A tryptophan sits at the heart of this site on a bacterial MaoC-like domain-containing protein, with a strand, the chain's N-terminus and several acidic side chains nearby.

The target's sequence: MNLYFEDFEVGEKFSTPGRSIFNTDIVNFVGLTGMYEDLFCNLEYIEKASAFKKRIVPGALTLSVSVGLFSRTCWFDKTGLALTGFRKINFINPLVPGDTIRNECEVIGKQESERRDGGILTLQVIVKNQRDEDIVSYQTLGLMAKRG

The starting 94-residue minibinder: SSRESREEKLEQVLEFAEEQFEKGGVDFLELKIPPKEKGSKEYRMTVRNTKTGESKSFTLRPSAFKQVRRSGPLFEVTLSRRMFPVVVRKLLEE

Modelled complex:
Amino acid sequence: MNLYFEDFEVGEKFSTPGRSIFNTDIVNFVGLTGMYEDLFCNLEYIEKASAFKKRIVPGALTLSVSVGLFSRTCWFDKTGLALTGFRKINFINPLVPGDTIRNECEVIGKQESERRDGGILTLQVIVKNQRDEDIVSYQTLGLMAKRG
Amino acid sequence: SSRESREEKLEQVLEFAEEQFEKGGVDFLELKIPPKEKGSKEYRMTVRNTKTGESKSFTLRPSAFKQVRRSGPLFEVTLSRRMFPVVVRKLLEE
């Protein structure tokens, strides 16, 4: 399914499908990014140094998974042209392996793009876990195709 | 009995949705489409009022698969009153 810039209005709200995050995701993210820190890779260090006694999901991983959840809506197929910015990223509560997240979203801005035949859609995003706790808040700026 | 046209089905979905939005001040509705079952050519769309639990299911044509194929095991979203018909019209498009 492909929704266009014109299909979104300021004030519209929606949610994405959910996804669980496991230790395997952390291992893959660390391997991809090179983030080989004792906090993520050394269980003895985590046991001795961490208030949670568990590996915490890296904030950047949570943010990346959250952005990926927009693909699961299937609304941006061929019409989501570029992610052009993030604003006001705040990491609110920790996430641990086994937690499930989803995005709760609101359209907070629309701007015609002079450079391209499209528009910038601004979304306020609240990432929530399975207990409805706020995990991360941020805003995306995304270039969307226009219907024509 | 005759086959339900796309327009008749759209009218039924939107009628149910408007009834739910007017009941109890619901701000958005849940829309679920599970993956097609093996051997089946049909998709089922369930619309649910998250406040009351009231729901109704609608059979979708195989073309709906193209609209949700990248969602993975379950297409599940919540939609505001204005956005709901925009998404449903696309799902029922041929």
């Amino acid at each position: 399914m492909n929704l266009y810039f014109e299909d979104f209005e300021v004030g519209e709200k929606f949610s994405t499908p959910g996804r669980s995050i496991f230790n395997t995701d952390i291992v893959n993210f660390v391997g991809l990014t090179g983030m080989y820190e004792d906090l993520f890779c050394n269980l003895e260090y985590i046991e001795k140094a961490s208030a949670f006694k568990k590996r915490i999901v890296p904030g950047a991983l949570t943010l990346s998974v959250s952005v990926g959840l927009f693909s699961r809506t299937c609304w941006f197929d061929k019409t989501g042209l570029a992610l052009t910015g993030f604003r006001k990223i705040n990491f609110i509560n920790p996430l641990v392996p086994g937690d499930t997240i989803r995005n709760e979203c609101e359209v907070i801005g629309k701007q015609e793009s002079e450079r391209r035949d499209g528009g910038i859609l601004t979304l306020q995003v609240i990432v929530k876990n399975q207990r409805d706790e706020d995990i991360v808040s941020y805003q995306t700026l995304g270039l969307m195709a226009k219907r024509g | 009995s005759s086959r339900e046209s796309r327009e008749e089905k759209l009218e039924q979905v939107l009628e149910f949705a408007e009834e739910q939005f007017e009941k109890g001040g619901v701000d958005f509705l849940e829309l679920k489409i599970p993956p097609k079952e093996k051997g089946s050519k049909e998709y089922r769309m369930t619309v649910r009022n998250t406040k009351t639990g009231e729901s109704k299911s609608f059979t979708l044509r195989p073309s709906a698969f193209k609209q949700v194929r990248r969602s993975g095991p379950l297409f599940e979203v919540t939609l505001s009153r204005r956005m709901f018909p925009v998404v449903v019209r696309k799902l029922l498009e041929e």

Every structure and binding outcome here comes from computation, with no experiment behind it. Each mutant is made from the current lead, the best binder so far, and compared with it.

Q: Binder R69 grazes target C74, and R70 forms a salt bridge with target D77. Does R to Q at position 69, with R to L at position 70, outperform the starting design?

A: No, it is predicted to underperform, and no reliable binding pose emerges. Losing the charge pair is a plausible cause, though either substitution could contribute.

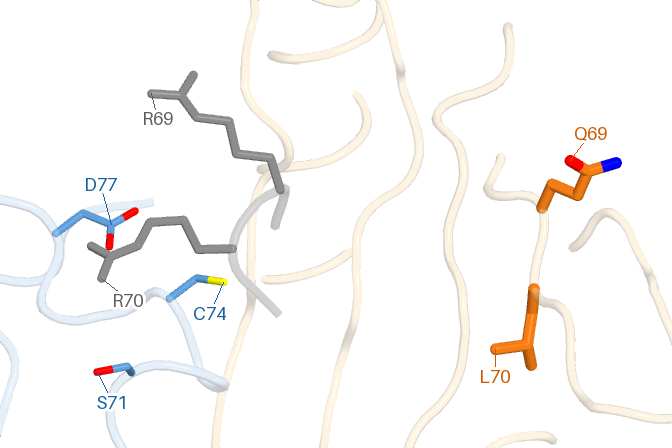
R to L at position 70 and R to Q at position 69, overlaid on the earlier pose near target S71, C74 and D77, with old side chains gray, new ones orange and target residues blue. Here and below, any dashes link polar atoms that lie close in one sampled model; only those that persist from model to model count as bonds in the text.

Q: Binder E76 only brushes target T16 and P17. With E to D at position 76, would the binder hold on more firmly?

A: No, less firmly in the prediction, with its placement uncertain. Such light contacts explain little, though aspartate generally suits strands less well than glutamate.

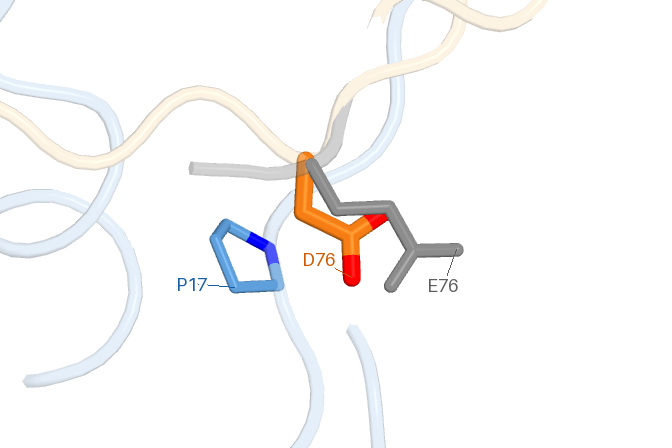
E to D at position 76, overlaid on the earlier pose near target P17.

Q: Binder S80 hydrogen-bonds to target E12 and the K13 backbone, while V86 rests against target D7. Does S to D at position 80, with V to A at position 86, strengthen or weaken binding?

A: The pair is predicted to weaken it, leaving no dependable pose. Aspartate may repel E12, and alanine offers less packing surface.

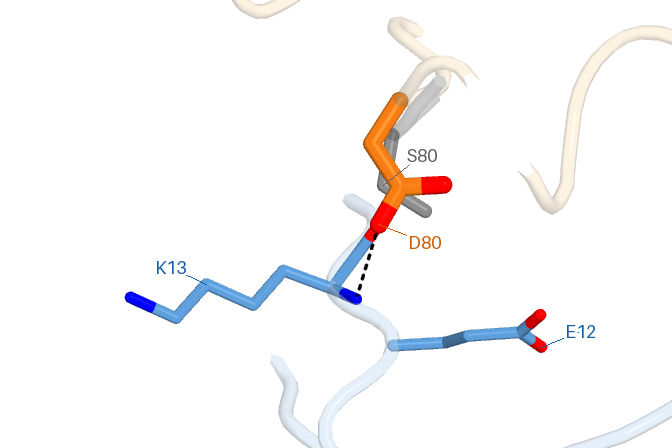
S to D at position 80, beside target E12 and K13.

Q: Binder loop residue R82 lies against target E9 and E12, forming a salt bridge with E9. Does Y in its place, R to Y at position 82, beat the current lead?

A: No, predicted binding is worse and the pose unresolved. A bulky aromatic ring may sit poorly among these acids.

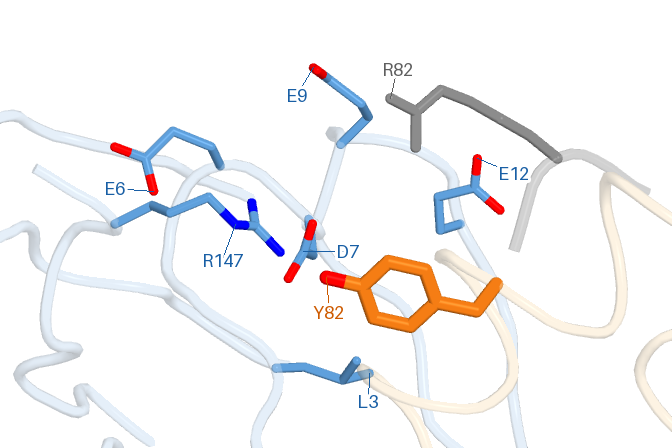
R to Y at position 82, overlaid on the earlier pose near target D7, E9 and E12.

Q: Would R to K at position 69, by target C74, plus R to I at position 82, by target E9 and E12, tighten the grip?

A: No, the modelled grip loosens, with no clear docking. Lysine keeps its position's charge, so suspicion falls on the greasy isoleucine, without proof.

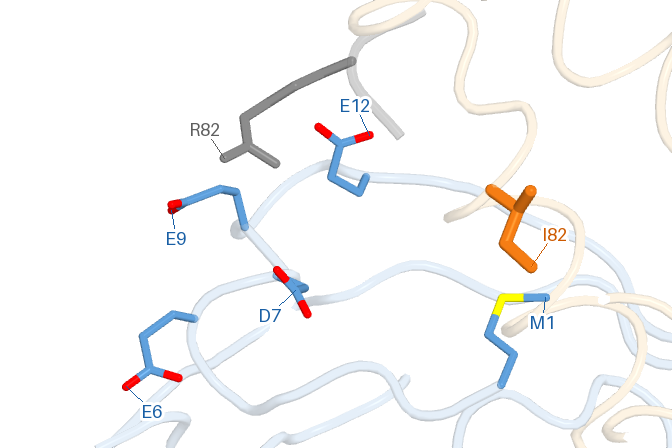
R to I at position 82, overlaid on the earlier pose near target D7, E9 and E12.

Q: Binder S80 bonds to target E12 and K13, and M83 nestles among target F8, F14 and W75. What does S to T at position 80, with M to S at position 83, do to binding?

A: It weakens predicted binding, and no trustworthy pose results. Serine is probably too small and polar for that aromatic cluster, although threonine may also disturb the loop.

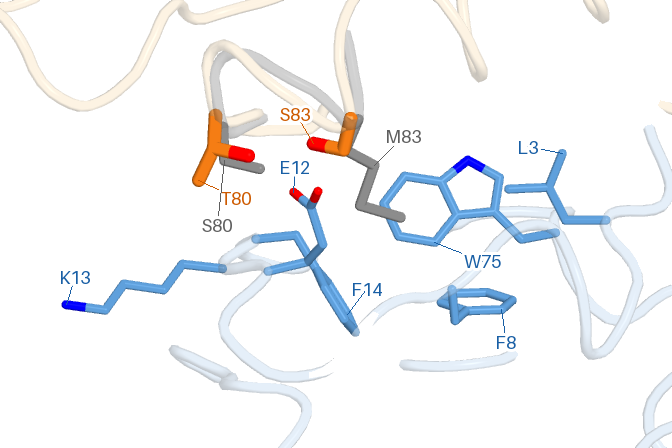
M to S at position 83 and S to T at position 80, overlaid on the earlier pose near target F8, E12, K13, F14 and W75.

Q: Binder L91, in the last helix, leans on target M1. Is L to D at position 91 an improvement?

A: No, it is computed to do worse, without a settled pose. A short, charged side chain is likely a poor partner for methionine.

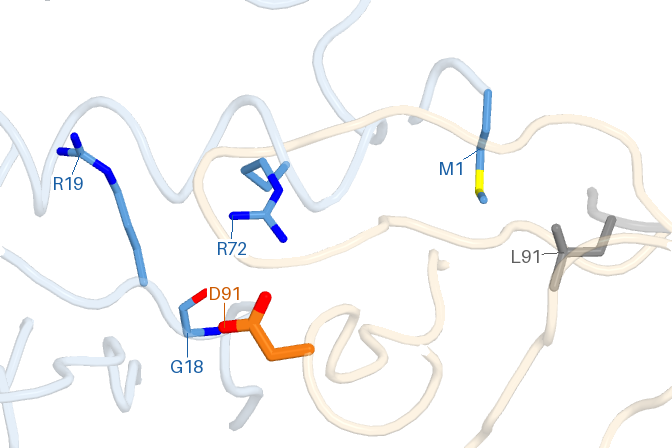
L to D at position 91, overlaid on the earlier pose near target M1 and R72.

Q: Binder Q67 touches target M1 and hydrogen-bonds to its backbone, while L74 skims target P17 and R72. Would Q to L at position 67, with L to G at position 74, hold more firmly?

A: No, the expected hold is weaker and the geometry uncertain. Leucine cannot make glutamine's side-chain hydrogen bond, and glycine may slacken its loop.

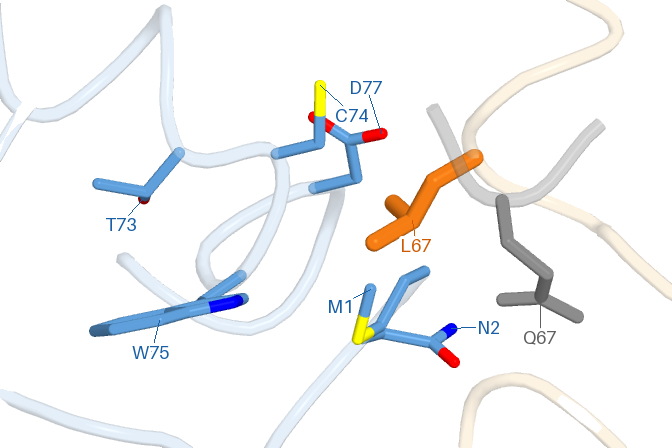
Q to L at position 67, overlaid on the earlier pose near target M1 and N2.

Q: Binder V77 presses against target P17 and W75, and S80 bonds to target E12. Does V to L at position 77, with S to E at position 80, help or hurt?

A: It is predicted to hurt, giving no reliable pose. Leucine may crowd the strand, or glutamate may repel E12. Each mutant replacing S80 carries a second substitution, so blame stays uncertain.

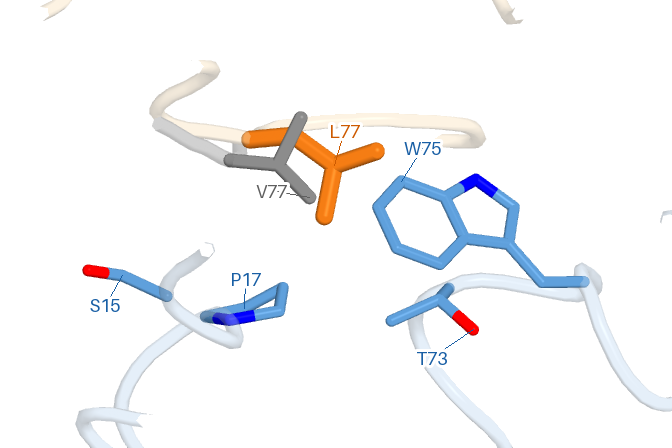
V to L at position 77, beside target S15, P17, T73 and W75.

Q: Binder F75 contacts target M1 and T73. Does F to Y at position 75 outperform the current lead?

A: Yes, by a large predicted margin, and this mutant becomes the current lead. Y75 leaves M1 but stays against T73, hydrogen-bonding to its backbone and to target W75. The added hydroxyl probably anchors the ring by satisfying those polar groups. Elsewhere, binder V86 gains contact with target L3, and M83 loses target F14.

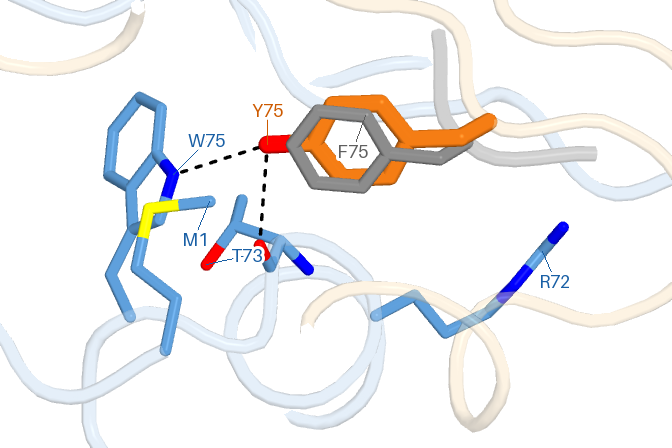
F to Y at position 75, beside target M1, R72, T73 and W75.

Q: Binder F28 touches target K13, and M83 now meets target F8, E12 and W75. Would F to Q at position 28, with M to L at position 83, give a firmer hold?

A: Yes, far firmer in the model, and both substitutions carry forward. Q28 still touches K13, while L83 reaches F8, F14 and W75 and bonds to E12 through its backbone. Binder D27 gains a salt bridge with K13, though contacts with target L3 disappear. Leucine may fit the aromatic cluster better, and glutamine may help position D27, but neither is tested alone.

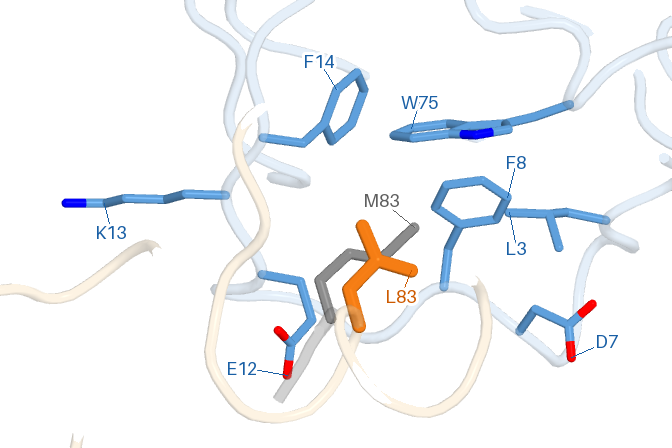
M to L at position 83, beside target F8, E12, F14 and W75.

Q: Binder L79 sits against target W75. Does L to E at position 79 strengthen or weaken binding?

A: It is predicted to weaken it greatly. E79 still touches W75, but neighboring binder S80 loses hydrogen bonds to target E12 and K13. Putting a charge against the ring probably costs hydration and unsettles the adjoining loop.

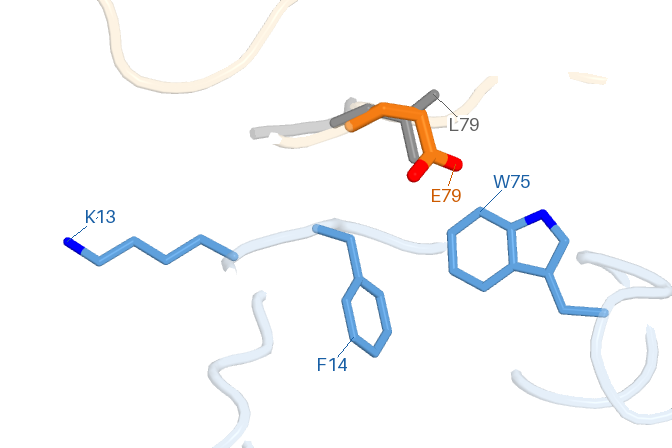
L to E at position 79, beside target K13, F14 and W75.

Q: Binder Q28 contacts target K13, and V68 contacts target C74. Does Q to W at position 28, with V to Q at position 68, beat the current lead?

A: No, it is predicted to underperform. W28 adds target F14 and E104, but Q68 leaves C74, and binder S71 loses a hydrogen bond to target R72. The losses along that helix may outweigh the extra packing.

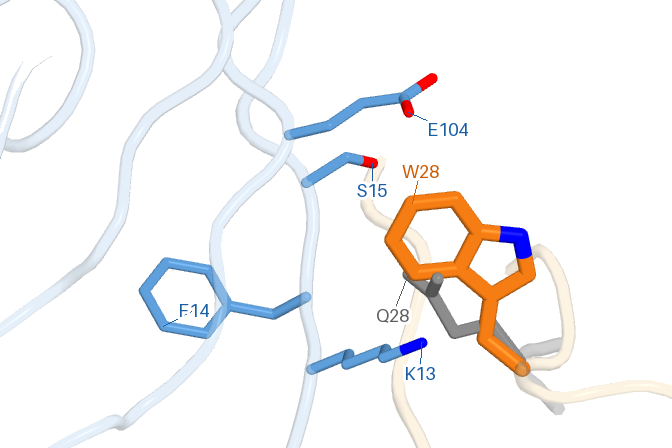
Q to W at position 28, beside target K13, F14 and E104.

Q: Binder T50 has no lasting contact with the target. Would T to L at position 50 hold on more firmly?

A: No, the computed hold is about the same, and the current lead stays. L50 makes no lasting contact either, which likely explains it.

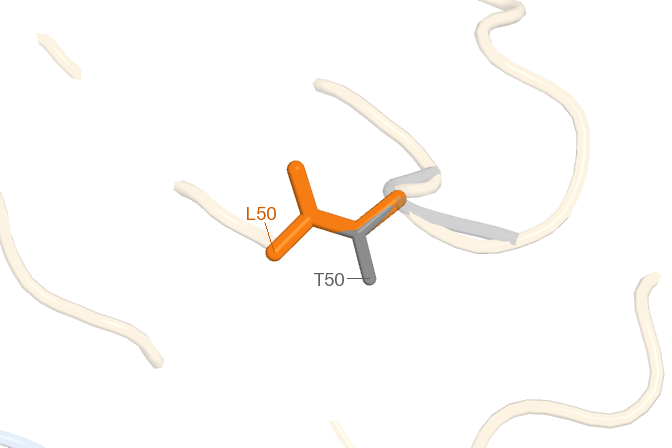
T to L at position 50, with no target residue close enough to draw.

Q: Binder E76 brushes target T16 and P17, while R82 lies against target E9 and E12. Does E to R at position 76, with R to D at position 82, strengthen or weaken binding?

A: Neither; predicted binding stays about level, and the pair is not kept. R76 remains peripheral. D82 loses E9 but keeps its packing and backbone hydrogen bond with E12, despite their like charges. The current lead already lacks the E9 salt bridge, so the backbone may matter more than charge here, unless R76 compensates.

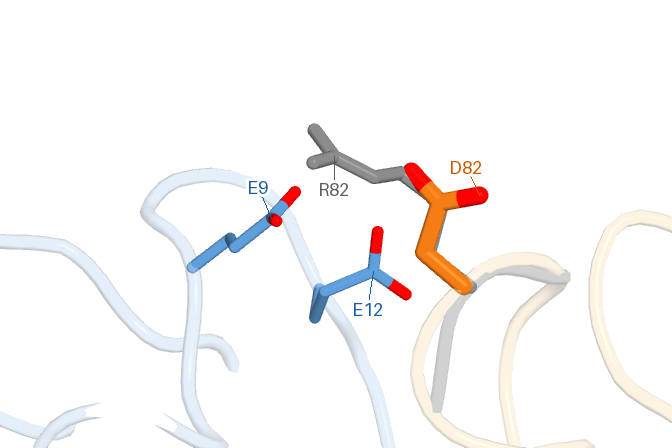
R to D at position 82, beside target E9 and E12.

The best design, predicted to bind far better than the start, combines F to Q at position 28, F to Y at position 75 and M to L at position 83.

Its sequence: SSRESREEKLEQVLEFAEEQFEKGGVDQLELKIPPKEKGSKEYRMTVRNTKTGESKSFTLRPSAFKQVRRSGPLYEVTLSRRLFPVVVRKLLEE

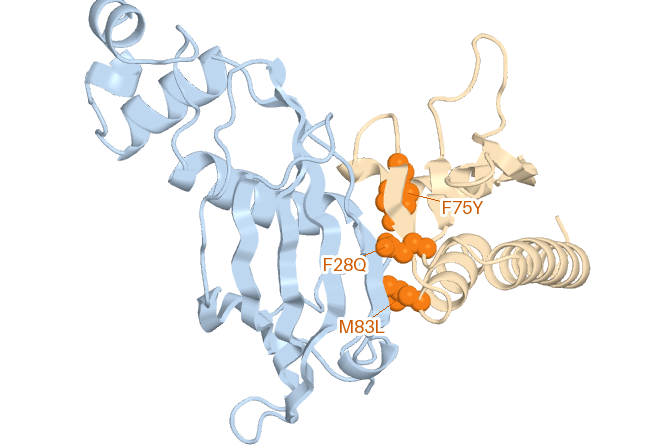
The final complex, with the target pale blue, the binder pale orange and side chains that differ from the start as orange spheres.

The predictions favor a binder that surrounds target W75 with nonpolar side chains (V77, L79, L83 and V87) and offers it a hydrogen bond from Y75. Binder T78 and S80 pair with the backbone of target S15 and K13, while Q67 and the nonpolar L91 hold target M1. Binder D27, next to the polar Q28, forms a salt bridge with target K13, as R70 does with target D77.

They disfavor acids at binder positions 79 and 91 and, in the starting design, aspartate at 76 or tyrosine at 82. Paired substitutions suggest, less certainly, keeping S80 and V68, and avoiding a small polar residue at 83, where the target's aromatic cluster appears to want a hydrophobic partner.